# Tuning an antibody against a PAS/PAC sensor hybrid histidine kinase

Target, from the Caballeronia kinase (possibly a single domain): MKKILFVDDSRDTADALRDIASELGHVGAVAYNGASAVDAAASETFDVIFLDLMLPDADGVTVCLEIRKGRSKSARIVALTGSNELIDKSQQCIDEWVLKPLYMDQLERLLS

Starting antibody, heavy and light variable domains: VH: QVQLVQSGAEVKKPGASVKVSCKASGYTFTNLVMNWMRQAPGQGLEWMGWIISYRSRTTYADKFQGRVTFTLDTSISTAYMELSRLRSDDTAVYYCARDVVLNPQLVPSYWGQGTLVTVSS VL: DVVMTQSPLSLPVTLGQPASISCRSSQSLLDSNGKNFLHWYLQKPGQSPQLLIYLASNRASGVPDRFSGSGSGTDFTLKISRVEAEDVGVYYCMQDHEPPYTFGQGTKLEIK

Folding the sequences together gives this model.
Amino acid sequence: MKKILFVDDSRDTADALRDIASELGHVGAVAYNGASAVDAAASETFDVIFLDLMLPDADGVTVCLEIRKGRSKSARIVALTGSNELIDKSQQCIDEWVLKPLYMDQLERLLS
Amino acid sequence: QVQLVQSGAEVKKPGASVKVSCKASGYTFTNLVMNWMRQAPGQGLEWMGWIISYRSRTTYADKFQGRVTFTLDTSISTAYMELSRLRSDDTAVYYCARDVVLNPQLVPSYWGQGTLVTVSS
Amino acid sequence: DVVMTQSPLSLPVTLGQPASISCRSSQSLLDSNGKNFLHWYLQKPGQSPQLLIYLASNRASGVPDRFSGSGSGTDFTLKISRVEAEDVGVYYCMQDHEPPYTFGQGTKLEIK
Repeated sequence: MKKILFVDDSRDTADALRDIASELGHVGAVAYNGASAVDAAASETFDVIFLDLMLPDADGVTVCLEIRKGRSKSARIVALTGSNELIDKSQQCIDEWVLKPLYMDQLERLLS
Repeated sequence: QVQLVQSGAEVKKPGASVKVSCKASGYTFTNLVMNWMRQAPGQGLEWMGWIISYRSRTTYADKFQGRVTFTLDTSISTAYMELSRLRSDDTAVYYCARDVVLNPQLVPSYWGQGTLVTVSS
Repeated sequence: DVVMTQSPLSLPVTLGQPASISCRSSQSLLDSNGKNFLHWYLQKPGQSPQLLIYLASNRASGVPDRFSGSGSGTDFTLKISRVEAEDVGVYYCMQDHEPPYTFGQGTKLEIK
């Protein structure tokens, strides 16, 4: 069982991923913007954070760096991107890059 | 080359304030975490807190809470530490230290040259 | 606060001989993802600290391979396989596992 934060400005997408994580036997939380993601990651310790880098109030790299200074600093951070061309492996703050949409079999792999 | 260049030494009286600057060169000043430390003469190192460039969010060690303020001016790549209501035991060399992302944690890695602040009556 | 205890506090060494410095923490610095939040710094005479080892065992860029770090949890060791004149100074361990971040008292390495 893992504690997971899903960060996506699409409420439907974040809520669906949280619900799937619950069906897989994990504890899921959601944040719909950068500020709430930082607040959630500071108030409890997450094992895995799925982070959409296109957030309305912050770029996702900035959110990642704030997470690395808080209670969830050791979380595995998986960046969610809309295209391979946006992947920036020089960004060492991010553990893994995944193309959207995130499907159930990919979620199972990333949580195993 | 990455360099952090701090402002020069200062002499202050008890009750005054001091503001130390730390200017970065050779790096973009975006996505920055800057720590502040100090070292009293002949003593070890003491962490004072950090500031993150995103919304200038700060964390202060409890010992300094209420007396210290960290700020950033991203337009000139400069971080500031202001310590108020100075006492003689605030005499120390003050350092800025920038985090670097390593494996993938943030680790204080590049240090400024230090700024001696002397508080004497 | 996490108390960091170094030994020895004074370390006279003959050039070319090995040196070893111990650092013990009052609480475990090992997080749930297997990382030890313990770093080693060298402060050469008249200089600011420089990072040697991060996360217990990783050499920082440009640090000679005669420096190595080991340990986990509460007990950590810095080793110098063959001491050189440029290695003189004060060595500090530092934890950033839990605020306030704290340093050991320092180990002064001198050539005898």

The site combines a target helix bearing Thr62, Leu65, Glu66, Arg68 and Lys69 with loops bearing Lys73, Ser74, Gln92 and Cys93. Numbering is sequential along each chain. Antibody residues are marked heavy or light, and all others belong to the target.

Every structure and shift in binding here comes from computation, not experiment. Each step mutates the parent, the best design so far, and its mutations carry forward only if it beats that parent.

## The helix and its flanking loops

Step 1. What happens with heavy tryptophan 50 to glutamine, heavy tyrosine 54 to histidine and light aspartate 31 to serine?

Prediction: The modelled interface deteriorates sharply. In the parent, heavy Trp50 rests against Lys69, heavy Tyr54 covers Ala58, Thr62 and Glu66, and light Asp31 hydrogen-bonds to Ser74. Losing aromatic surface may matter, but the variant cannot be placed reliably, so its contacts are unknown.

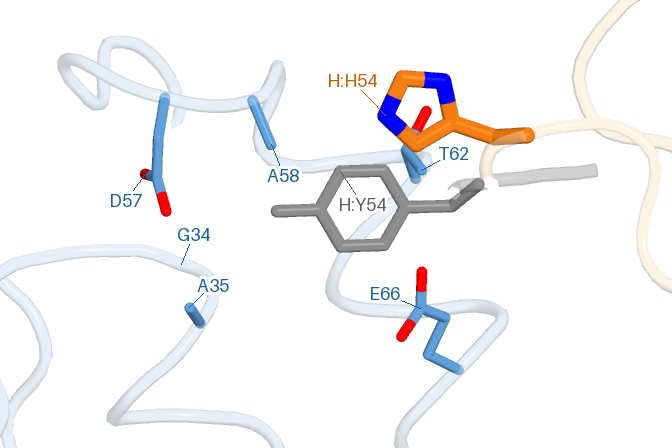
Heavy tyrosine 54 to histidine near Ala58, Thr62 and Glu66, with the old side chain gray, the new one orange and target residues blue. These views use one predicted model apiece and draw its polar contacts as dashes; the discussion ignores those that don't recur across predictions.

Step 2. What about heavy tyrosine 54 to tryptophan, heavy serine 109 to leucine, light phenylalanine 37 to tyrosine and light tyrosine 101 to aspartate?

Prediction: The set is predicted to be harmless, without a clear gain. Heavy Trp54 extends to Gly34, Val38 and Val63, and light Tyr37 reaches Ser74. Light Asp101 loses the hydrogen bond to Lys69, while heavy Leu109 makes no lasting contact. Gains and losses may cancel.

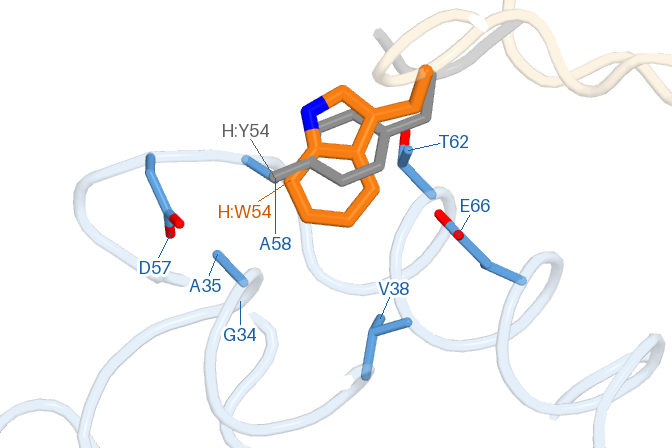
Heavy tyrosine 54 to tryptophan beside Gly34, Val38, Thr62 and Glu66.

Step 3. How do heavy arginine 57 to histidine, heavy proline 104 to tyrosine and light phenylalanine 37 to methionine fare?

Prediction: Predicted affinity is much lower. The mutations replace heavy Arg57, which salt-bridges Glu66, heavy Pro104, which fits against Arg68 and Cys93, and light Phe37, which lies against Lys73. No trustworthy pose shows which change matters most.

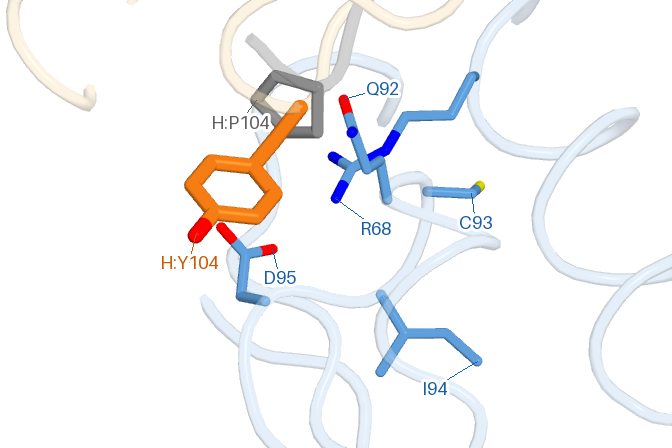
Heavy proline 104 to tyrosine beside Arg68, Cys93 and Asp95.

Step 4. What follows from heavy tyrosine 54 to glycine, heavy leucine 102 to tyrosine, light aspartate 31 to glutamine and light phenylalanine 37 to tyrosine?

Prediction: The modelled interface improves, and this becomes the parent. Heavy Gly54 only grazes Thr62 and heavy Tyr102 has no steady partner, while light Gln31 and light Tyr37 preserve the contacts with Ser74 and Lys73. Elsewhere, heavy Val33 and heavy Ile52 reach Leu65 and heavy Asn35 hydrogen-bonds to Lys69, although some light-chain hydrogen bonds disappear. Removing a bulky ring may let the heavy chain settle differently against the helix, but no mutation is tested alone.

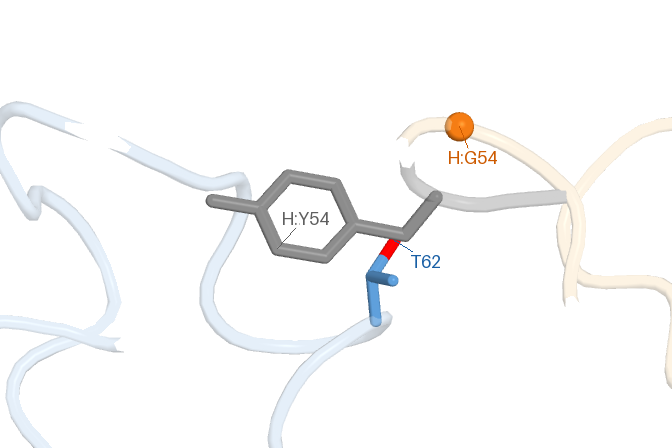
Heavy tyrosine 54 to glycine near Thr62, with the old antibody laid onto the new pose.

## Around Lys69 and the rim

Step 5. What is the effect of heavy tryptophan 50 to tyrosine, heavy isoleucine 52 to histidine, light asparagine 33 to serine and light tyrosine 101 to glutamate?

Prediction: The predicted effect is negative. Both heavy replacements keep their partners, and light Glu101 forms a salt bridge with Lys69. However, light Ser33 hardly reaches Ser74, heavy Val33 leaves Leu65 and heavy Arg55 leaves Thr62. The new charge pair apparently cannot offset poorer packing.

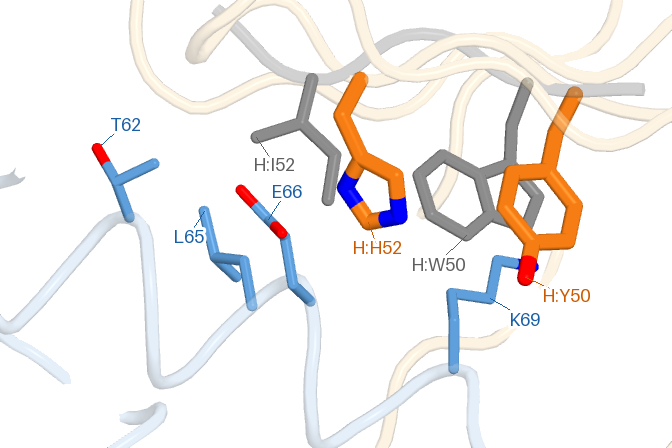
Heavy isoleucine 52 to histidine and heavy tryptophan 50 to tyrosine beside Leu65, Glu66 and Lys69.

Step 6. What comes of heavy leucine 32 to serine, heavy asparagine 103 to glycine and light proline 99 to alanine?

Prediction: Predicted affinity is higher, and all three mutations join the parent. These positions touch the target faintly at most, before or after. Heavy Asn31 gains contact with Val61, but other packing is lost. The contacts do not explain the gain; altered loop flexibility is one possibility.

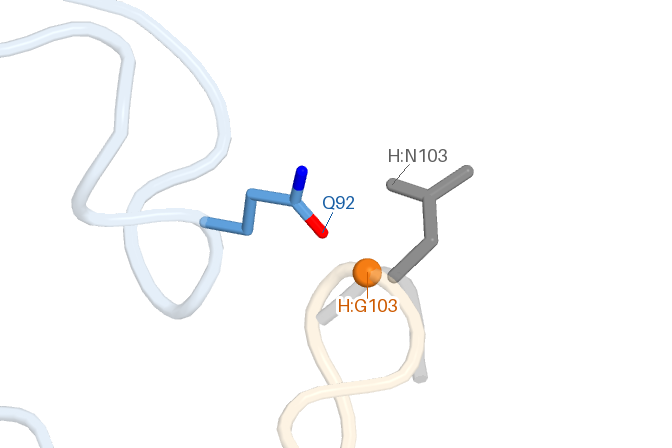
Heavy asparagine 103 to glycine near Gln92.

Step 7. How about heavy arginine 57 to leucine, light serine 32 to aspartate, light asparagine 33 to glutamate and light aspartate 96 to glutamate?

Prediction: This is predicted to be severely damaging. Heavy Leu57 still touches Glu66 but cannot form the salt bridge. Light Asp32 and light Glu33 bring negative charges close to Asp47, probably causing repulsion. A new salt bridge from light Glu96 to Lys69 does not rescue the set.

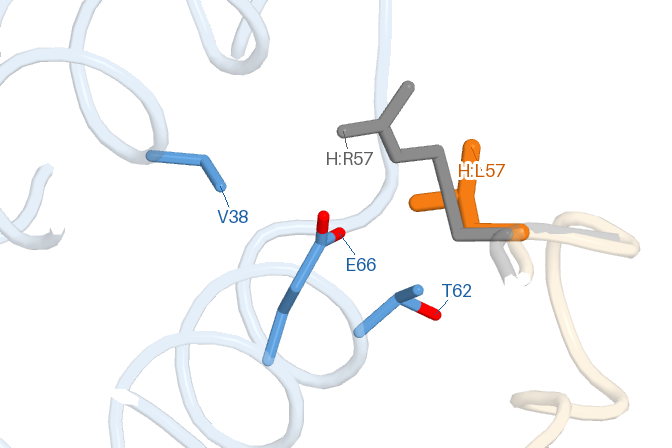
Heavy arginine 57 to leucine beside Val38, Thr62 and Glu66.

Step 8. What happens with heavy isoleucine 52 to alanine, heavy aspartate 99 to tyrosine and heavy valine 101 to arginine?

Prediction: The predicted effect is strongly negative. In the parent, heavy Ile52 covers Leu65 and Glu66, heavy Asp99 salt-bridges Lys69, and heavy Val101 meets Gln92. The variant has no dependable pose, but depriving Lys69 of its countercharge is a plausible cost.

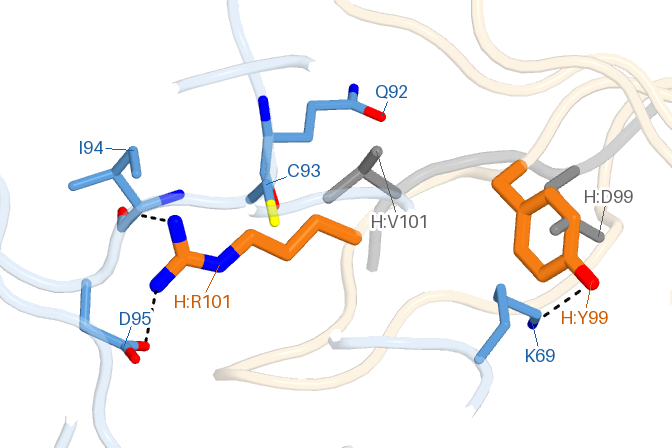
Heavy valine 101 to arginine and heavy aspartate 99 to tyrosine near Lys69, Gln92 and Cys93.

Step 9. What results from heavy isoleucine 52 to arginine, heavy arginine 55 to lysine, heavy arginine 57 to lysine and heavy valine 101 to asparagine?

Prediction: The modelled interface deteriorates. Heavy Arg52 gains a salt bridge to Glu66 but gives up Leu65, while heavy Lys55 abandons Glu66 and Thr62 for the Asp57 backbone. Heavy Lys57 and heavy Asn101 keep the old partners. Reduced hydrophobic cover on Leu65 may contribute.

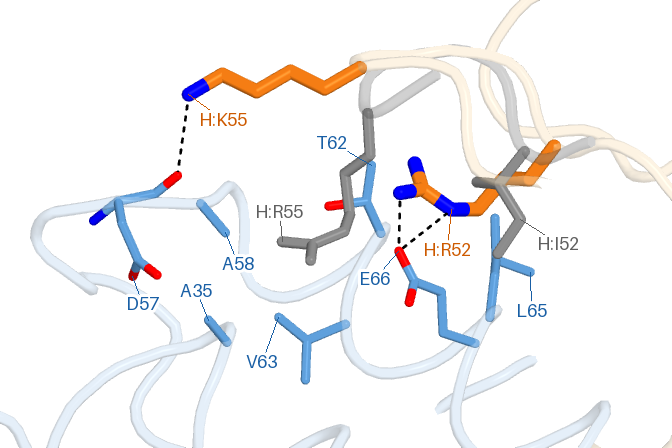
Heavy isoleucine 52 to arginine and heavy arginine 55 to lysine near Asp57, Leu65 and Glu66.

## The Arg68 patch and its neighbours

Step 10. What if starting residues return, through heavy serine 32 to leucine, heavy tyrosine 102 to leucine, heavy glycine 103 to asparagine and light glutamine 31 to aspartate?

Prediction: The reversal is predicted to be harmful. Contacts at these positions change little, and light Asp31 still bonds to Ser74. Elsewhere, light-chain hydrogen bonds return, but those from heavy Asn35 to Lys69 and from the heavy Pro104 backbone to Arg68 vanish. The effect may be indirect, through loop shape.

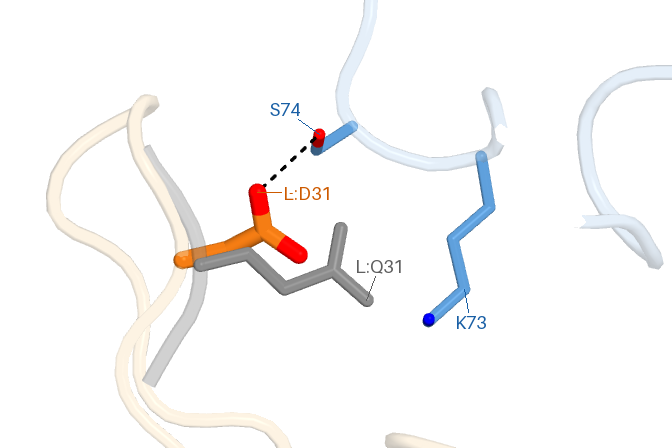
Light glutamine 31 to aspartate beside Lys73 and Ser74.

Step 11. How do heavy glycine 103 to alanine and heavy leucine 106 to histidine fare?

Prediction: Predicted affinity is far lower. Heavy His106 meets Leu65, Arg68 and Lys69 as leucine does, and heavy Ala103 brushes Gln92 and Asp95, but heavy Pro104 loses its packing against Arg68 and Cys93. A polar ring may suit this carbon-rich patch poorly, or the added methyl may distort the loop.

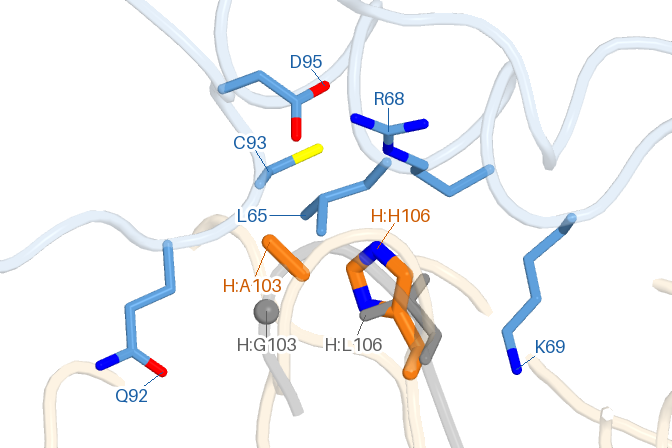
Heavy leucine 106 to histidine and heavy glycine 103 to alanine near Leu65, Arg68, Lys69 and Gln92.

Step 12. What about heavy arginine 57 to tyrosine, light glutamine 31 to threonine and light aspartate 96 to asparagine?

Prediction: The combination is predicted to be very harmful. The parent's residues supply a salt bridge to Glu66, a hydrogen bond to Ser74 and a backbone hydrogen bond to Lys73, respectively. Poorer charge matching is a possible cause, though the variant's placement is too uncertain to tell.

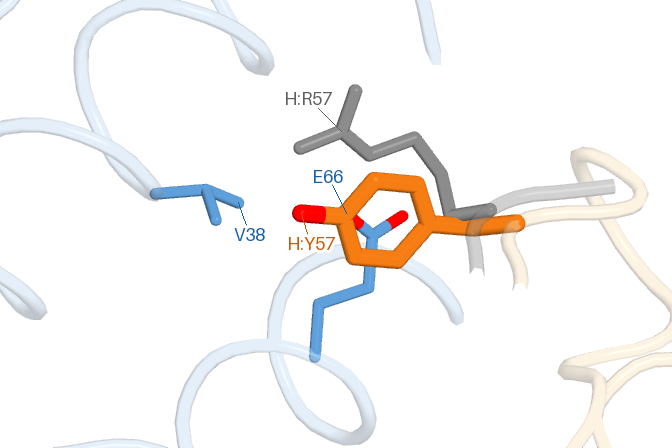
Heavy arginine 57 to tyrosine near Val38 and Glu66.

Step 13. What follows from heavy serine 32 to leucine, heavy tryptophan 50 to histidine, light glutamine 31 to asparagine and light asparagine 33 to glutamine?

Prediction: Predicted affinity is lower. Heavy His50 keeps Lys69 but loses Glu66, and light Asn31 bonds to Ser74 without nestling against it. Light Gln33 adds a hydrogen bond to the Asp47 backbone, while heavy Leu32 stays marginal. Reduced packing may be responsible, along with lost hydrogen bonds to Arg68 and Lys69.

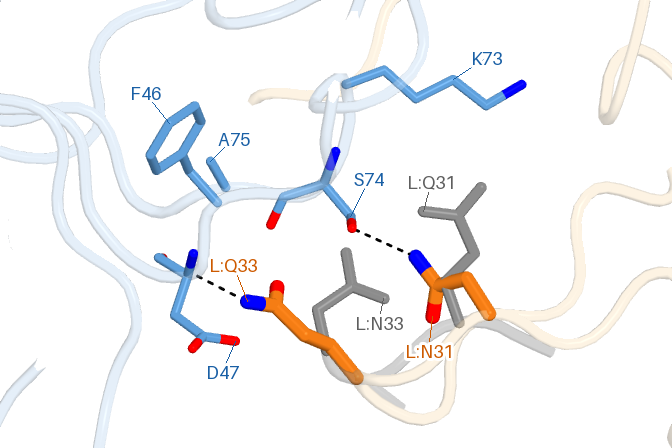
Light asparagine 33 to glutamine and light glutamine 31 to asparagine near Asp47, Lys73 and Ser74.

## From Glu66 to the Lys73 loop

Step 14. What comes of heavy tryptophan 50 to glutamine, heavy arginine 57 to tyrosine and light tyrosine 37 to glutamine?

Prediction: The modelled interface deteriorates greatly. Glu66 loses both the heavy Trp50 ring and the heavy Arg57 salt bridge, although heavy Tyr57 touches it and Val38. Light Gln37 still meets Lys73. Flexible amides may be poor substitutes for broad rings against these lysine and glutamate side chains.

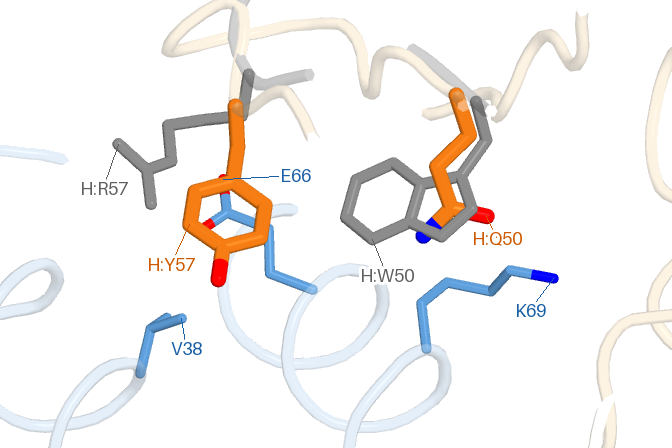
Heavy arginine 57 to tyrosine and heavy tryptophan 50 to glutamine beside Val38, Glu66 and Lys69.

Step 15. What is the effect of heavy arginine 57 to threonine, light glutamine 31 to leucine and light tyrosine 101 to asparagine?

Prediction: The set is predicted to be tolerated, roughly matching the parent, which stays. Heavy Thr57 replaces the Glu66 salt bridge with a hydrogen bond. Light Leu31 lies against Lys73 and Ser74, while light Asn101 and heavy Asn35 lose their bonds to Lys69. A neutral polar partner may satisfy Glu66, or the leucine may mask losses.

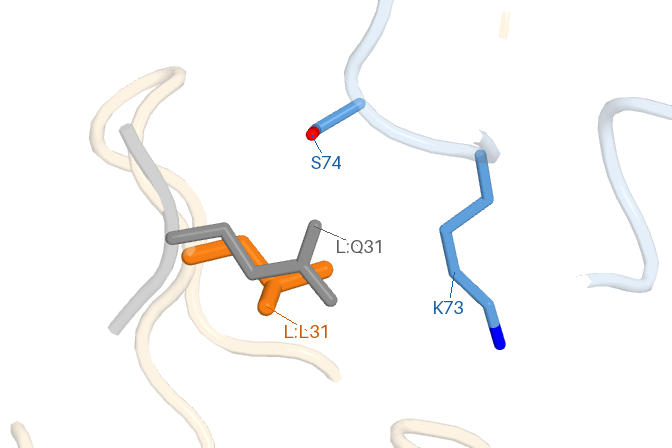
Light glutamine 31 to leucine beside Lys73 and Ser74.

Step 16. What happens with heavy asparagine 35 to arginine, heavy proline 104 to serine, light serine 32 to lysine and light aspartate 96 to arginine?

Prediction: These mutations are predicted to be highly damaging. In the parent, heavy Asn35 bonds to Lys69, light Asp96 bonds through its backbone to Lys73, and heavy Pro104 fits against Arg68, Cys93 and Asp95. No reliable pose emerges, but positive charges near the target lysines and loss of the proline ring could both contribute.

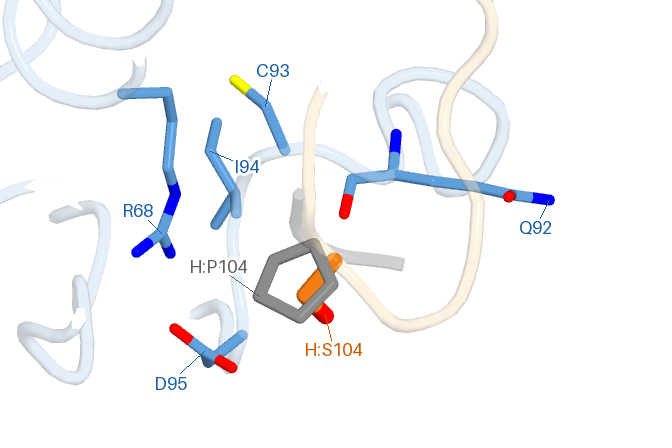
Heavy proline 104 to serine near Arg68, Cys93 and Asp95, with the variant laid onto the parent's pose.

Step 17. How do light glutamine 31 to leucine and light histidine 97 to lysine fare?

Prediction: The pair is predicted to be advantageous and is carried forward. Light Leu31 gives up the hydrogen bond to Ser74 but rests against both Ser74 and Lys73. Light Lys97, like the histidine, only skims Lys73. Leucine against the hydrocarbon stretch of Lys73 is a plausible explanation, although neither mutation is isolated.

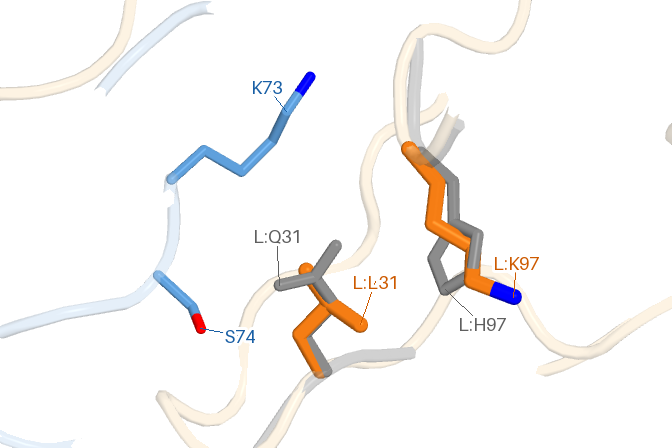
Light glutamine 31 to leucine and light histidine 97 to lysine beside Lys73 and Ser74.

## The whole interface

Step 17 gives the best design overall, with far higher predicted affinity than the start. It carries heavy Ser32, Gly54, Tyr102 and Gly103, together with light Leu31, Tyr37, Lys97 and Ala99.

Final antibody: VH: QVQLVQSGAEVKKPGASVKVSCKASGYTFTNSVMNWMRQAPGQGLEWMGWIISGRSRTTYADKFQGRVTFTLDTSISTAYMELSRLRSDDTAVYYCARDVVYGPQLVPSYWGQGTLVTVSS VL: DVVMTQSPLSLPVTLGQPASISCRSSQSLLLSNGKNYLHWYLQKPGQSPQLLIYLASNRASGVPDRFSGSGSGTDFTLKISRVEAEDVGVYYCMQDKEAPYTFGQGTKLEIK

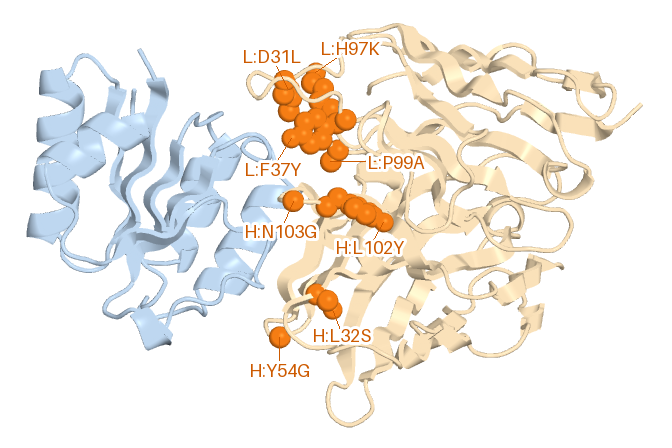
The final complex, with the target pale blue, the antibody pale orange and side chains that differ from the start as orange spheres.

The predictions favor surrounding the helix's charged residues with both polar partners and nonpolar surface. Lys69 takes an acid at heavy Asp99, an amide at heavy Asn35 and a broad ring at heavy Trp50. Glu66 pairs with heavy Arg57, although threonine is tolerated there in one combination. Aliphatic heavy Ile52 and heavy Leu106 cover Leu65, and compact heavy Pro104 fits against Arg68 and Cys93.

At the Lys73 loop, the favored design offers packing from light Leu31 and light Tyr37. Small residues at heavy positions 32, 54 and 103 accompany predicted gains despite little direct contact.

The predictions disfavor sets that put acids beside Asp47, add positive charges at heavy position 35 and light position 96, remove heavy Asp99, or make the main packing residues smaller or more polar. An added salt bridge is no guarantee of a gain. Because every step combines mutations, each preference for a single position remains an inference.